# An antibody Fv against an MmcQ/YjbR family DNA-binding protein

A phenylalanine on a loop of the target, an MmcQ/YjbR family DNA-binding protein, was the landmark of this site. Side chains from all three heavy-chain binding loops of the starting antibody Fv gathered around it.

Target sequence: MCDEESRVIRNEYIDYLLAKPCCEDSFPFGPEAHVFKVFNKMFALIGYRNEQLSITLKAAPEDVTFLTEEFTSIERGYHMNKKHWITITPSSDITVSMIEAWIDDSYSLVTSKLTKLEKSQIKK

Starting design: VH: QVQLQQSGPRLVRPSQTLSLTCAISGDSSSERMQLYSWIRQSPSRGLEWLGRTVVPFKVSNDYAVSVKSRITVNPDTSRNQFTLQLNSVTPEDTALYYCARVRYDDEDDNFSVLYYWGQGTLVTVSS VL: QSALTQPASVSGSPGQSITISCTGTSSEFGNYYTVNWYQQHPDKAPKVLLYEVSKRPSGVSSRFSGSKSGNTASLTISGLQAEDQADYHCSSFGSSNKWVFGGGTKLTVL

Structure prediction before any mutation:
């Protein structure tokens, strides 16, 4: 049987991402790459690599360096800018709470660069 | 640096298939996702986006509704090219055809703007 | 698919400011859509002038500025120069990852 548990976990991350204010999702790179944007700026991508769930998030360059050195299950962005993105393969050393925190960080990083008008529409 | 060079016939008869090729040079980012589009331009329609392909996720082609039943866009990564096929053409398909590609920079993976354009190919559909 | 609405032509004298409008429906041009502008000289391919409403690529003069309010985007060219005579195209790009173009505006510099 294929990875039903992996599908449940993926759906929970999709729901967490979609709950971000003004989040829209799409598949601009195909069904294997589920992209999440805020005001047309990408902050997350959910996909598969080697049949394993992968979550790609934006991070500051110093955080990219730190996280990829600290966790073997975190690599520099897969098919993305290696300086500004990380790709996480969920594993036993990474909790759901940690991934959600990194999602929050990615969203905050991207939204910090929006215009004042756009930021005002991201409320509550 | 990145250059898009188009090739293909300038005259196509009605009911035939229009085929165009776009060759990419100067692109060193073969491992990055790349989004390639075809656009056409005519006096009556202005610029009209036709469709796109994504490399390496080629299964994700997407097309404009107006041509969806007749169009195919295919990457050919071994030749660093991508193609347009438009079936069953009519004189209303007469236009200047462009290929185009998004640009990525070091800090912003912005795929909302078609930055690189080919030189254009004027295709006439007539008997 | 629908096209964005632009005036067919605008004109101005050197040194003046002109504004080109681009209007869409909320389904193609709402708050979650971005707007790009392209400049096209005769017999040339379009060239990116502005992206994400108001951002200028490297090498584009600060005389070009952009804004968006509701379903209307505007391109403003200040200090109009003879080389600004060209066609100008707006486009929208949104969550569907498809481009929609305006009909184009011919700018004449008198």
């Amino acid at each position: 049987m294929c990875d039903e548990e992996s599908r449940v976990i993926r759906n929970e991350y999709i729901d967490y991402l979609l709950a971000k204010p003004c989040c829209e999702d799409s598949f601009p790179f195909g069904p294997e790459a589920h992209v999440f944007k805020v005001f047309n700026k990408m902050f997350a991508l959910i996909g598969y690599r080697n049949e394993q769930l992968s979550i790609t998030l934006k991070a500051a360059p110093e955080d990219v360096t730190f996280l990829t050195e600290e966790f073997t299950s975190i690599e520099r962005g897969y098919h993305m800018n290696k300086k500004h993105w990380i790709t996480i393969t969920p594993s036993s050393d990474i909790t759901v709470s940690m991934i959600e925190a990194w999602i929050d960080d990615s969203y905050s990083l991207v939204t910090s660069k929006l215009t004042k008008l756009e930021k005002s529409q991201i409320k509550k | 640096q990145v250059q898009l060079q188009q090739s293909g016939p300038r005259l196509v008869r009605p009911s035939q298939t229009l085929s165009l090729t776009c060759a990419i040079s100067g692109d060193s980012s073969s491992e990055r996702m790349q989004l390639y589009s075809w656009i056409r331009q005519s006096p009556s329609r202005g610029l009209e986006w036709l469709g796109r392909t994504v490399v390496p996720f080629k299964v994700s082609n997407d097309y404009a509704v107006s041509v969806k039943s007749r169009i195919t866009v295919n990457p050919d990564t071994s030749r660093n090219q991508f193609t347009l096929q438009l079936n069953s053409v009519t004189p209303e398909d007469t236009a200047l055809y462009y290929c185009a590609r998004v640009r990525y920079d070091d800090e912003d993976d912005n795929f909302s703007v078609l930055y690189y354009w080919g030189q254009g190919t004027l295709v006439t559909v007539s008997s | 698919q629908s096209a964005l609405t632009q005036p067919a032509s605008v004109s101005g004298s050197p040194g003046q400011s002109i504004t080109i409008s681009c209007t869409g429906t909320s389904s193609e041009f709402g708050n979650y859509y971005t707007v790009n502008w392209y400049q096209q000289h005769p017999d040339k391919a379009p060239k990116v002038l502005l992206y994400e409403v108001s951002k200028r690529p490297s090498g584009v003069s600060s005389r070009f500025s952009g804004s968006k309010s509701g379903n209307t985007a505007s391109l403003t060219i200040s200090g109009l120069q003879a080389e600004d005579q060209a066609d100008y195209h707006c486009s929208s790009f949104g969550s569907s990852n498809k481009w929609v173009f305006g009909g184009g505006t011919k700018l004449t510099v008198l």

That residue was target Phe29. The heavy chain also engaged the target loop bearing His79, Met80 and Asn81, while the light chain met target Lys37, Asn40 and Lys41, among others. Numbering ran sequentially along each chain, without an antibody scheme.

Structures and outcomes alike were computed, with nothing measured in a laboratory. Each trial was built on and compared with the reference, the best design up to that point.

## Trial 1: Heavy-chain Glu31 to Val and Asp109 to Leu

When heavy-chain Glu31 to Val and Asp109 to Leu were made together, predicted binding was poorer. The Glu31 backbone had hydrogen-bonded to target His79, while Asp109 had rested against target Met80 and hydrogen-bonded to Trp85. The variant could not be placed reliably on the target, so its contacts offered no explanation. The starting design remained the reference.

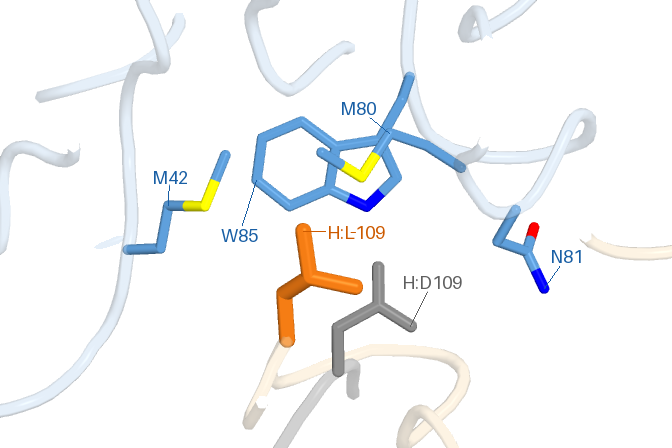
Heavy-chain Asp109 to Leu, with the old side chain in gray, the new one in orange, and target Met42, Met80, Asn81 and Trp85 in blue. Each close-up shows one of several predicted models, with close polar atoms joined by dashes; the description keeps to bonds found in a majority of the models.

## Trial 2: Heavy-chain Tyr104 to Phe

Next came heavy-chain Tyr104 to Phe. Relative to the reference, modelled affinity was neither clearly raised nor lowered. The tyrosine had made no consistent target contact, whereas the phenylalanine, lacking the hydroxyl, packed against target Phe29. Light-chain hydrogen bonds to target Glu24 and Lys37 disappeared, perhaps offsetting that packing. The mutation was not kept.

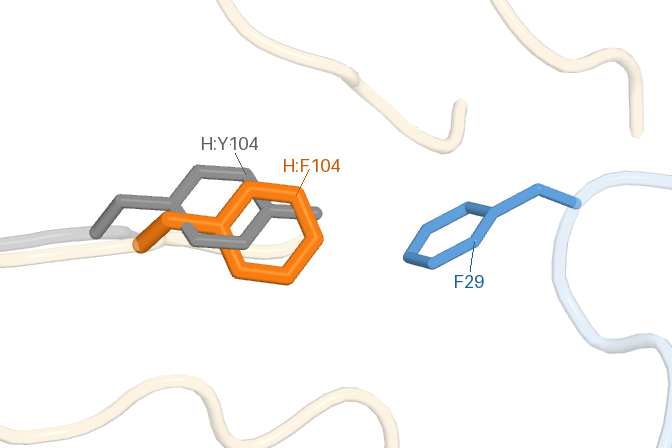
Heavy-chain Tyr104 to Phe beside target Phe29.

## Trial 3: Heavy-chain Phe57 to Tyr and Phe111 to Tyr

Introducing heavy-chain Phe57 to Tyr and Phe111 to Tyr raised predicted binding. Both rings stayed against target Phe29. Residue 57 exchanged target His79 for Glu32 and Ala33, and residue 111 added target Pro28. The backbones of heavy-chain Lys58 and Val59 gained hydrogen bonds to target Glu32, although bonds to target His79, Gly30 and Glu24 were lost.

Tyrosine offers an aromatic face with a polar tip, which may have suited this partly polar surface. Neither mutation could be credited alone, and both entered the reference.

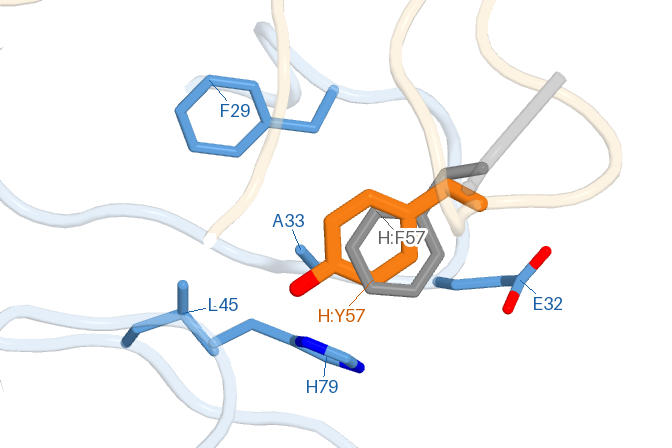
Heavy-chain Phe57 to Tyr among target Phe29, Glu32, Ala33, Leu45 and His79.

## Trial 4: Light-chain Thr34 to Tyr

With light-chain Thr34 to Tyr present, the binder's modelled hold tightened. Local contacts did not explain this: threonine had packed against target Asn40, while tyrosine only grazed Lys37 and Asn40. Elsewhere, heavy-chain Arg32, Glu107 and Asp109 gained packing against target Met80, His84 and Met42, respectively, and light-chain contacts with target Phe39 vanished. The benefit may therefore have been indirect. Tyr34 was carried forward.

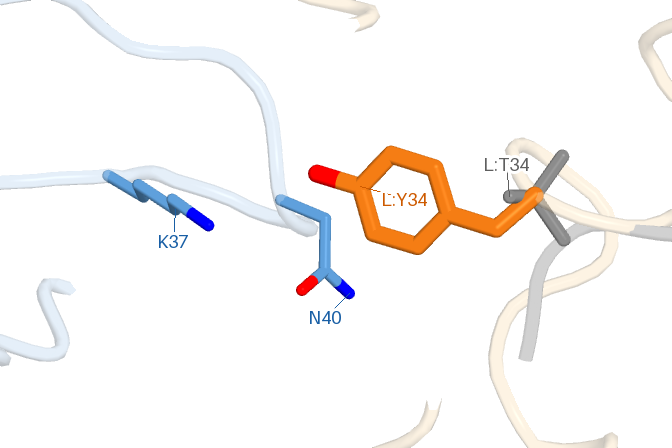
Light-chain Thr34 to Tyr near target Lys37 and Asn40, with the old binder laid onto the new pose.

## Trial 5: Heavy-chain Val54 to Ala and Pro56 to Leu

The computed result for heavy-chain Val54 to Ala with Pro56 to Leu was weaker binding. Ala54 still touched target Phe29, and Leu56 added Phe29 to the proline's contact with target His79. However, the binder shifted: heavy-chain Tyr57 left target Phe29 and reached Tyr48, and heavy-chain Lys58 traded its backbone hydrogen bond to target Glu32 for a salt bridge. Either mutation could have been responsible, and both were dropped.

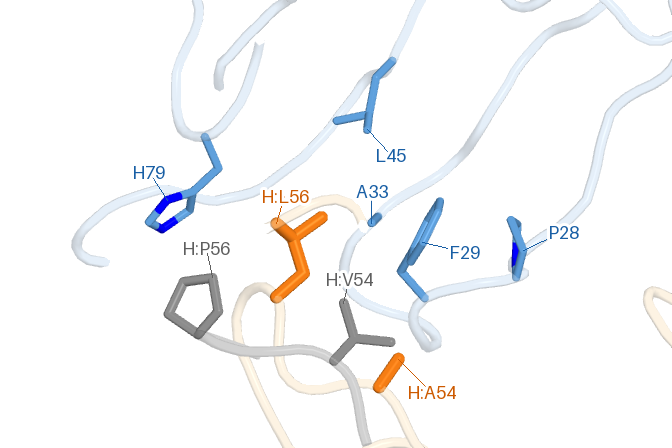
Heavy-chain Val54 to Ala and Pro56 to Leu with target Pro28, Phe29, Ala33, Leu45 and His79.

## Trial 6: Heavy-chain Pro56 to Phe

The heavy-chain Pro56 to Phe form was predicted to grip the target more tightly. Proline had touched only target His79, but phenylalanine also reached Phe29, Ala33, Leu45 and Tyr78. Its broad ring plausibly filled a hydrophobic, partly aromatic hollow that proline could not span.

Heavy-chain Tyr57 moved from target Phe29 toward Gly47 and Tyr48. The backbone hydrogen bond from heavy-chain Glu31 to target His79 returned, while that from heavy-chain Lys58 to target Glu32 was lost. This design became the reference.

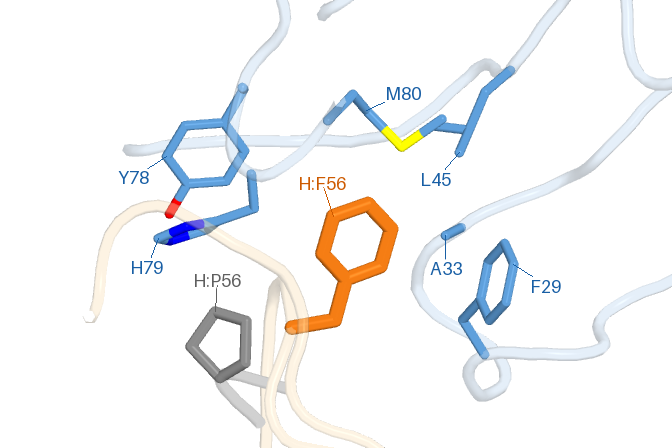
Heavy-chain Pro56 to Phe among target Phe29, Ala33, Leu45, Tyr78, His79 and Met80.

## Trial 7: Heavy-chain Arg32 to Gly

When heavy-chain Arg32 to Gly was made, expected binding was far poorer. Arginine had lain against target Met80 and Asn81, whereas glycine scarcely reached His79 and Met80. Neighbouring heavy-chain Glu31 also lost its hydrogen bond to target His79. Removing the long side chain probably cost packing, and glycine's flexibility may have unsettled the loop. Arg32 was retained.

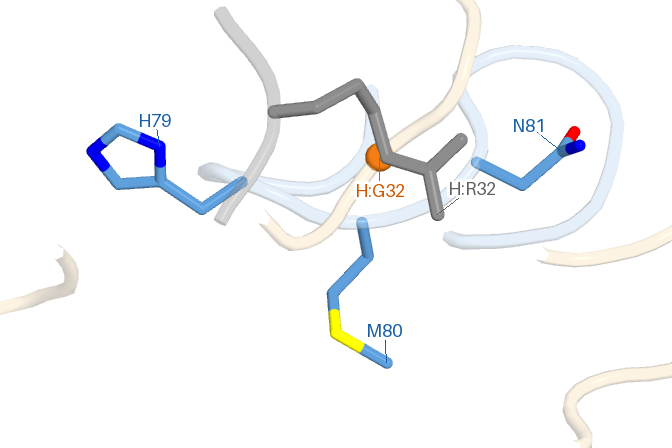
Heavy-chain Arg32 to Gly beside target His79, Met80 and Asn81.

## Trial 8: Heavy-chain Asp106 to Leu

For heavy-chain Asp106 to Leu, predicted affinity was lowered relative to the reference. The aspartate's backbone had hydrogen-bonded to target Asn81. Leucine made no lasting contact, and heavy-chain Arg32 also lost its packing against that asparagine. Since leucine has the same backbone groups, the aspartate side chain may have helped position the loop. The mutation was discarded.

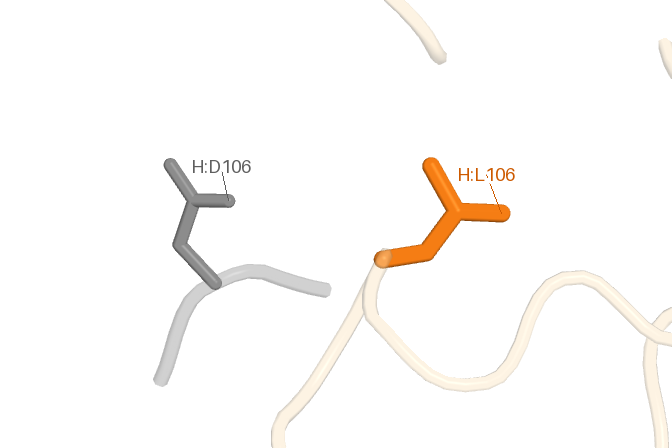
Heavy-chain Asp106 to Leu, with the old binder laid onto the new pose and no target residue close enough to draw.

## Trial 9: Heavy-chain Glu31 to Asp and Met33 to Ile

Introducing heavy-chain Glu31 to Asp and Met33 to Ile left predicted binding about the same. Both positions kept their backbone hydrogen bonds to target His79, and Ile33 preserved the hydrophobic contact with target Phe29. Asp31 added a salt bridge to target Lys82, and Ile33 added packing on target His79, without a clear net benefit. These conservative mutations seemed to preserve what mattered, but they were not adopted.

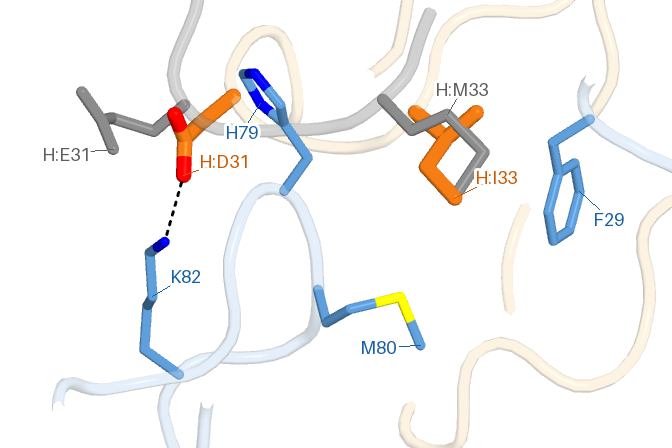
Heavy-chain Glu31 to Asp and Met33 to Ile with target Phe29, His79, Met80 and Lys82.

## Trial 10: Heavy-chain Lys58 to Ser

With heavy-chain Lys58 to Ser in place, the modelled grip roughly held. Lysine had packed against target Glu32 and formed a salt bridge with it, while serine merely brushed it. The bridge apparently contributed little, as can happen when water competes for both charges. The reference kept Lys58.

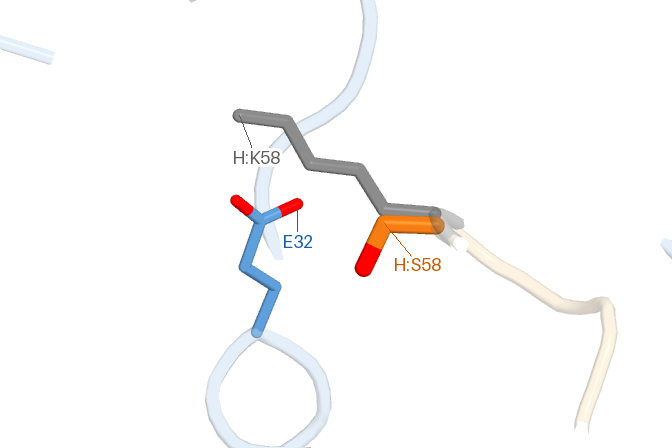
Heavy-chain Lys58 to Ser beside target Glu32.

## Trial 11: Heavy-chain Phe56 to Met and Asp108 to Gly

For heavy-chain Phe56 to Met with Asp108 to Gly, weaker binding was computed. Methionine kept target Phe29, Leu45 and His79 but lost Ala33 and Tyr78. Asp108 had lacked a stable contact, and Gly108 only skimmed target Met80, Asn81 and Trp85. A flexible chain may have filled the hollow less well than a ring, although the glycine could also have contributed. Neither mutation was kept.

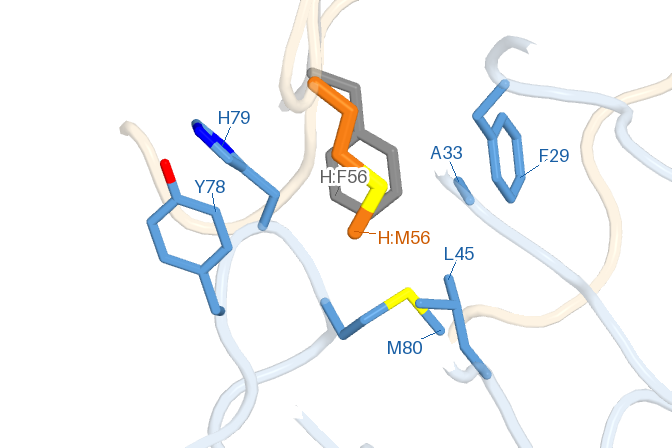
Heavy-chain Phe56 to Met among target Phe29, Ala33, Leu45, Tyr78, His79 and Met80.

## Trial 12: Heavy-chain Arg32 to Lys and light-chain Asn97 to Thr

The form carrying heavy-chain Arg32 to Lys and light-chain Asn97 to Thr was predicted to grip far less tightly. Lysine kept the charge but replaced packing on target Met80 and Asn81 with glancing contacts at His79 and Asn81. Light-chain residue 97 still packed against target Pro28, while its hydrogen bond moved from the backbone of target Phe27 to that of Pro28.

Together with the glycine trial, this suggested that arginine's reach and flat guanidinium group mattered, though the lysine was not tested alone. The reference stood.

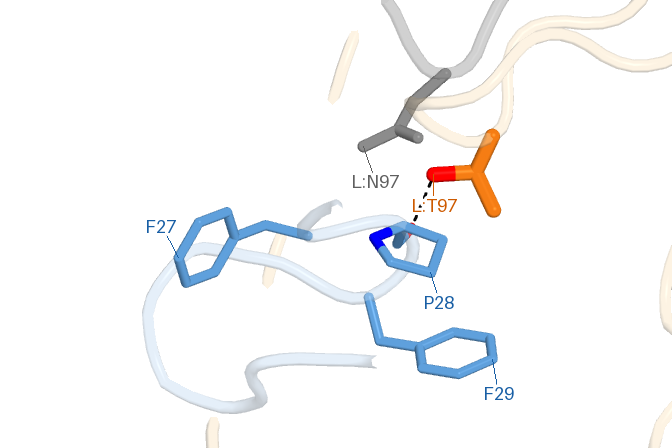
Light-chain Asn97 to Thr beside target Phe27, Pro28 and Phe29.

## Trial 13: Heavy-chain Asp109 to Trp

When heavy-chain Asp109 to Trp was made, predicted binding was poorer. In this reference the aspartate only grazed target Met42, whereas tryptophan packed against Phe29, Met42, Leu45 and Met80. These added contacts did not explain the outcome. Heavy-chain Leu35 lost its contact with target Phe29, so the bulky ring may have disturbed existing packing. Asp109 stayed.

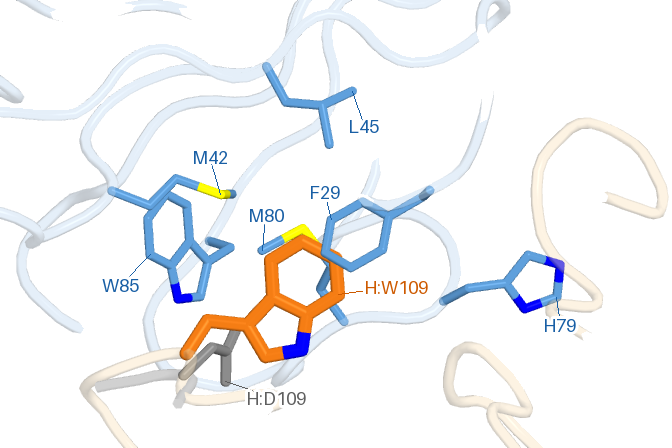
Heavy-chain Asp109 to Trp among target Phe29, Met42, Leu45, His79, Met80 and Trp85.

## Trial 14: Heavy-chain Glu31 to Ser and Tyr111 to Ile

Heavy-chain Glu31 to Ser was paired with Tyr111 to Ile. Relative to the reference, modelled affinity was lowered. Ser31 kept the backbone hydrogen bond to target His79. Ile111 still touched target Pro28 and Phe29 but could not supply tyrosine's hydrogen bond to target Lys37. That made position 111 the likelier cause, although the pairing left this unproven. Both mutations were set aside.

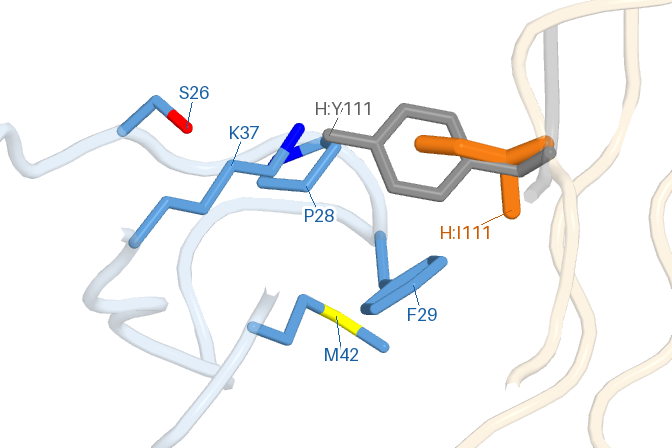
Heavy-chain Tyr111 to Ile with target Ser26, Pro28, Phe29, Lys37 and Met42.

## The final design

The best design came from trial 6 and carried heavy-chain Pro56 to Phe, Phe57 to Tyr and Phe111 to Tyr, plus light-chain Thr34 to Tyr. It was predicted to bind far better than the start, with a confidently modelled interface.

Final design: VH: QVQLQQSGPRLVRPSQTLSLTCAISGDSSSERMQLYSWIRQSPSRGLEWLGRTVVFYKVSNDYAVSVKSRITVNPDTSRNQFTLQLNSVTPEDTALYYCARVRYDDEDDNYSVLYYWGQGTLVTVSS VL: QSALTQPASVSGSPGQSITISCTGTSSEFGNYYYVNWYQQHPDKAPKVLLYEVSKRPSGVSSRFSGSKSGNTASLTISGLQAEDQADYHCSSFGSSNKWVFGGGTKLTVL

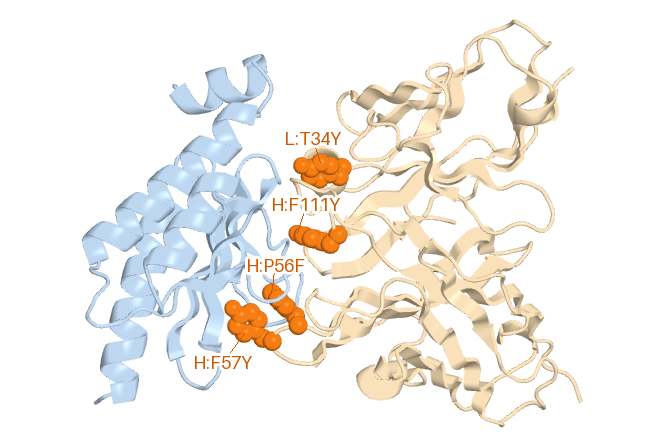
The whole final complex, with the target in pale blue, the binder in pale orange and the side chains that differ from the start as orange spheres.

## What the target wanted from a binder

The predictions favored aromatic side chains around target Phe29. The clearest case was heavy-chain Phe56, which also reached target Ala33, Leu45, Tyr78 and His79. Heavy-chain Tyr57 and Tyr111 were favored as a pair, and in the final model they hydrogen-bonded to target Ser54 and Lys37, respectively. Hydrophobic heavy-chain Met33, Leu35 and Val54 completed the cluster, while light-chain Tyr34 seemed to help indirectly.

At the target loop from His79 to Asn81, the predictions favored heavy-chain Arg32 for packing and Asp106 with its backbone hydrogen bond. Conservative mutations at heavy-chain positions 31 and 33 were tolerated together, as was serine at 58.

The changes to avoid in the heavy chain were, above all, replacement of Arg32, followed by large hydrophobic residues at 106 or 109. Paired mutations also cautioned against non-aromatic residues at 56 and 111. Extra packing or another salt bridge did not by itself ensure tighter predicted binding.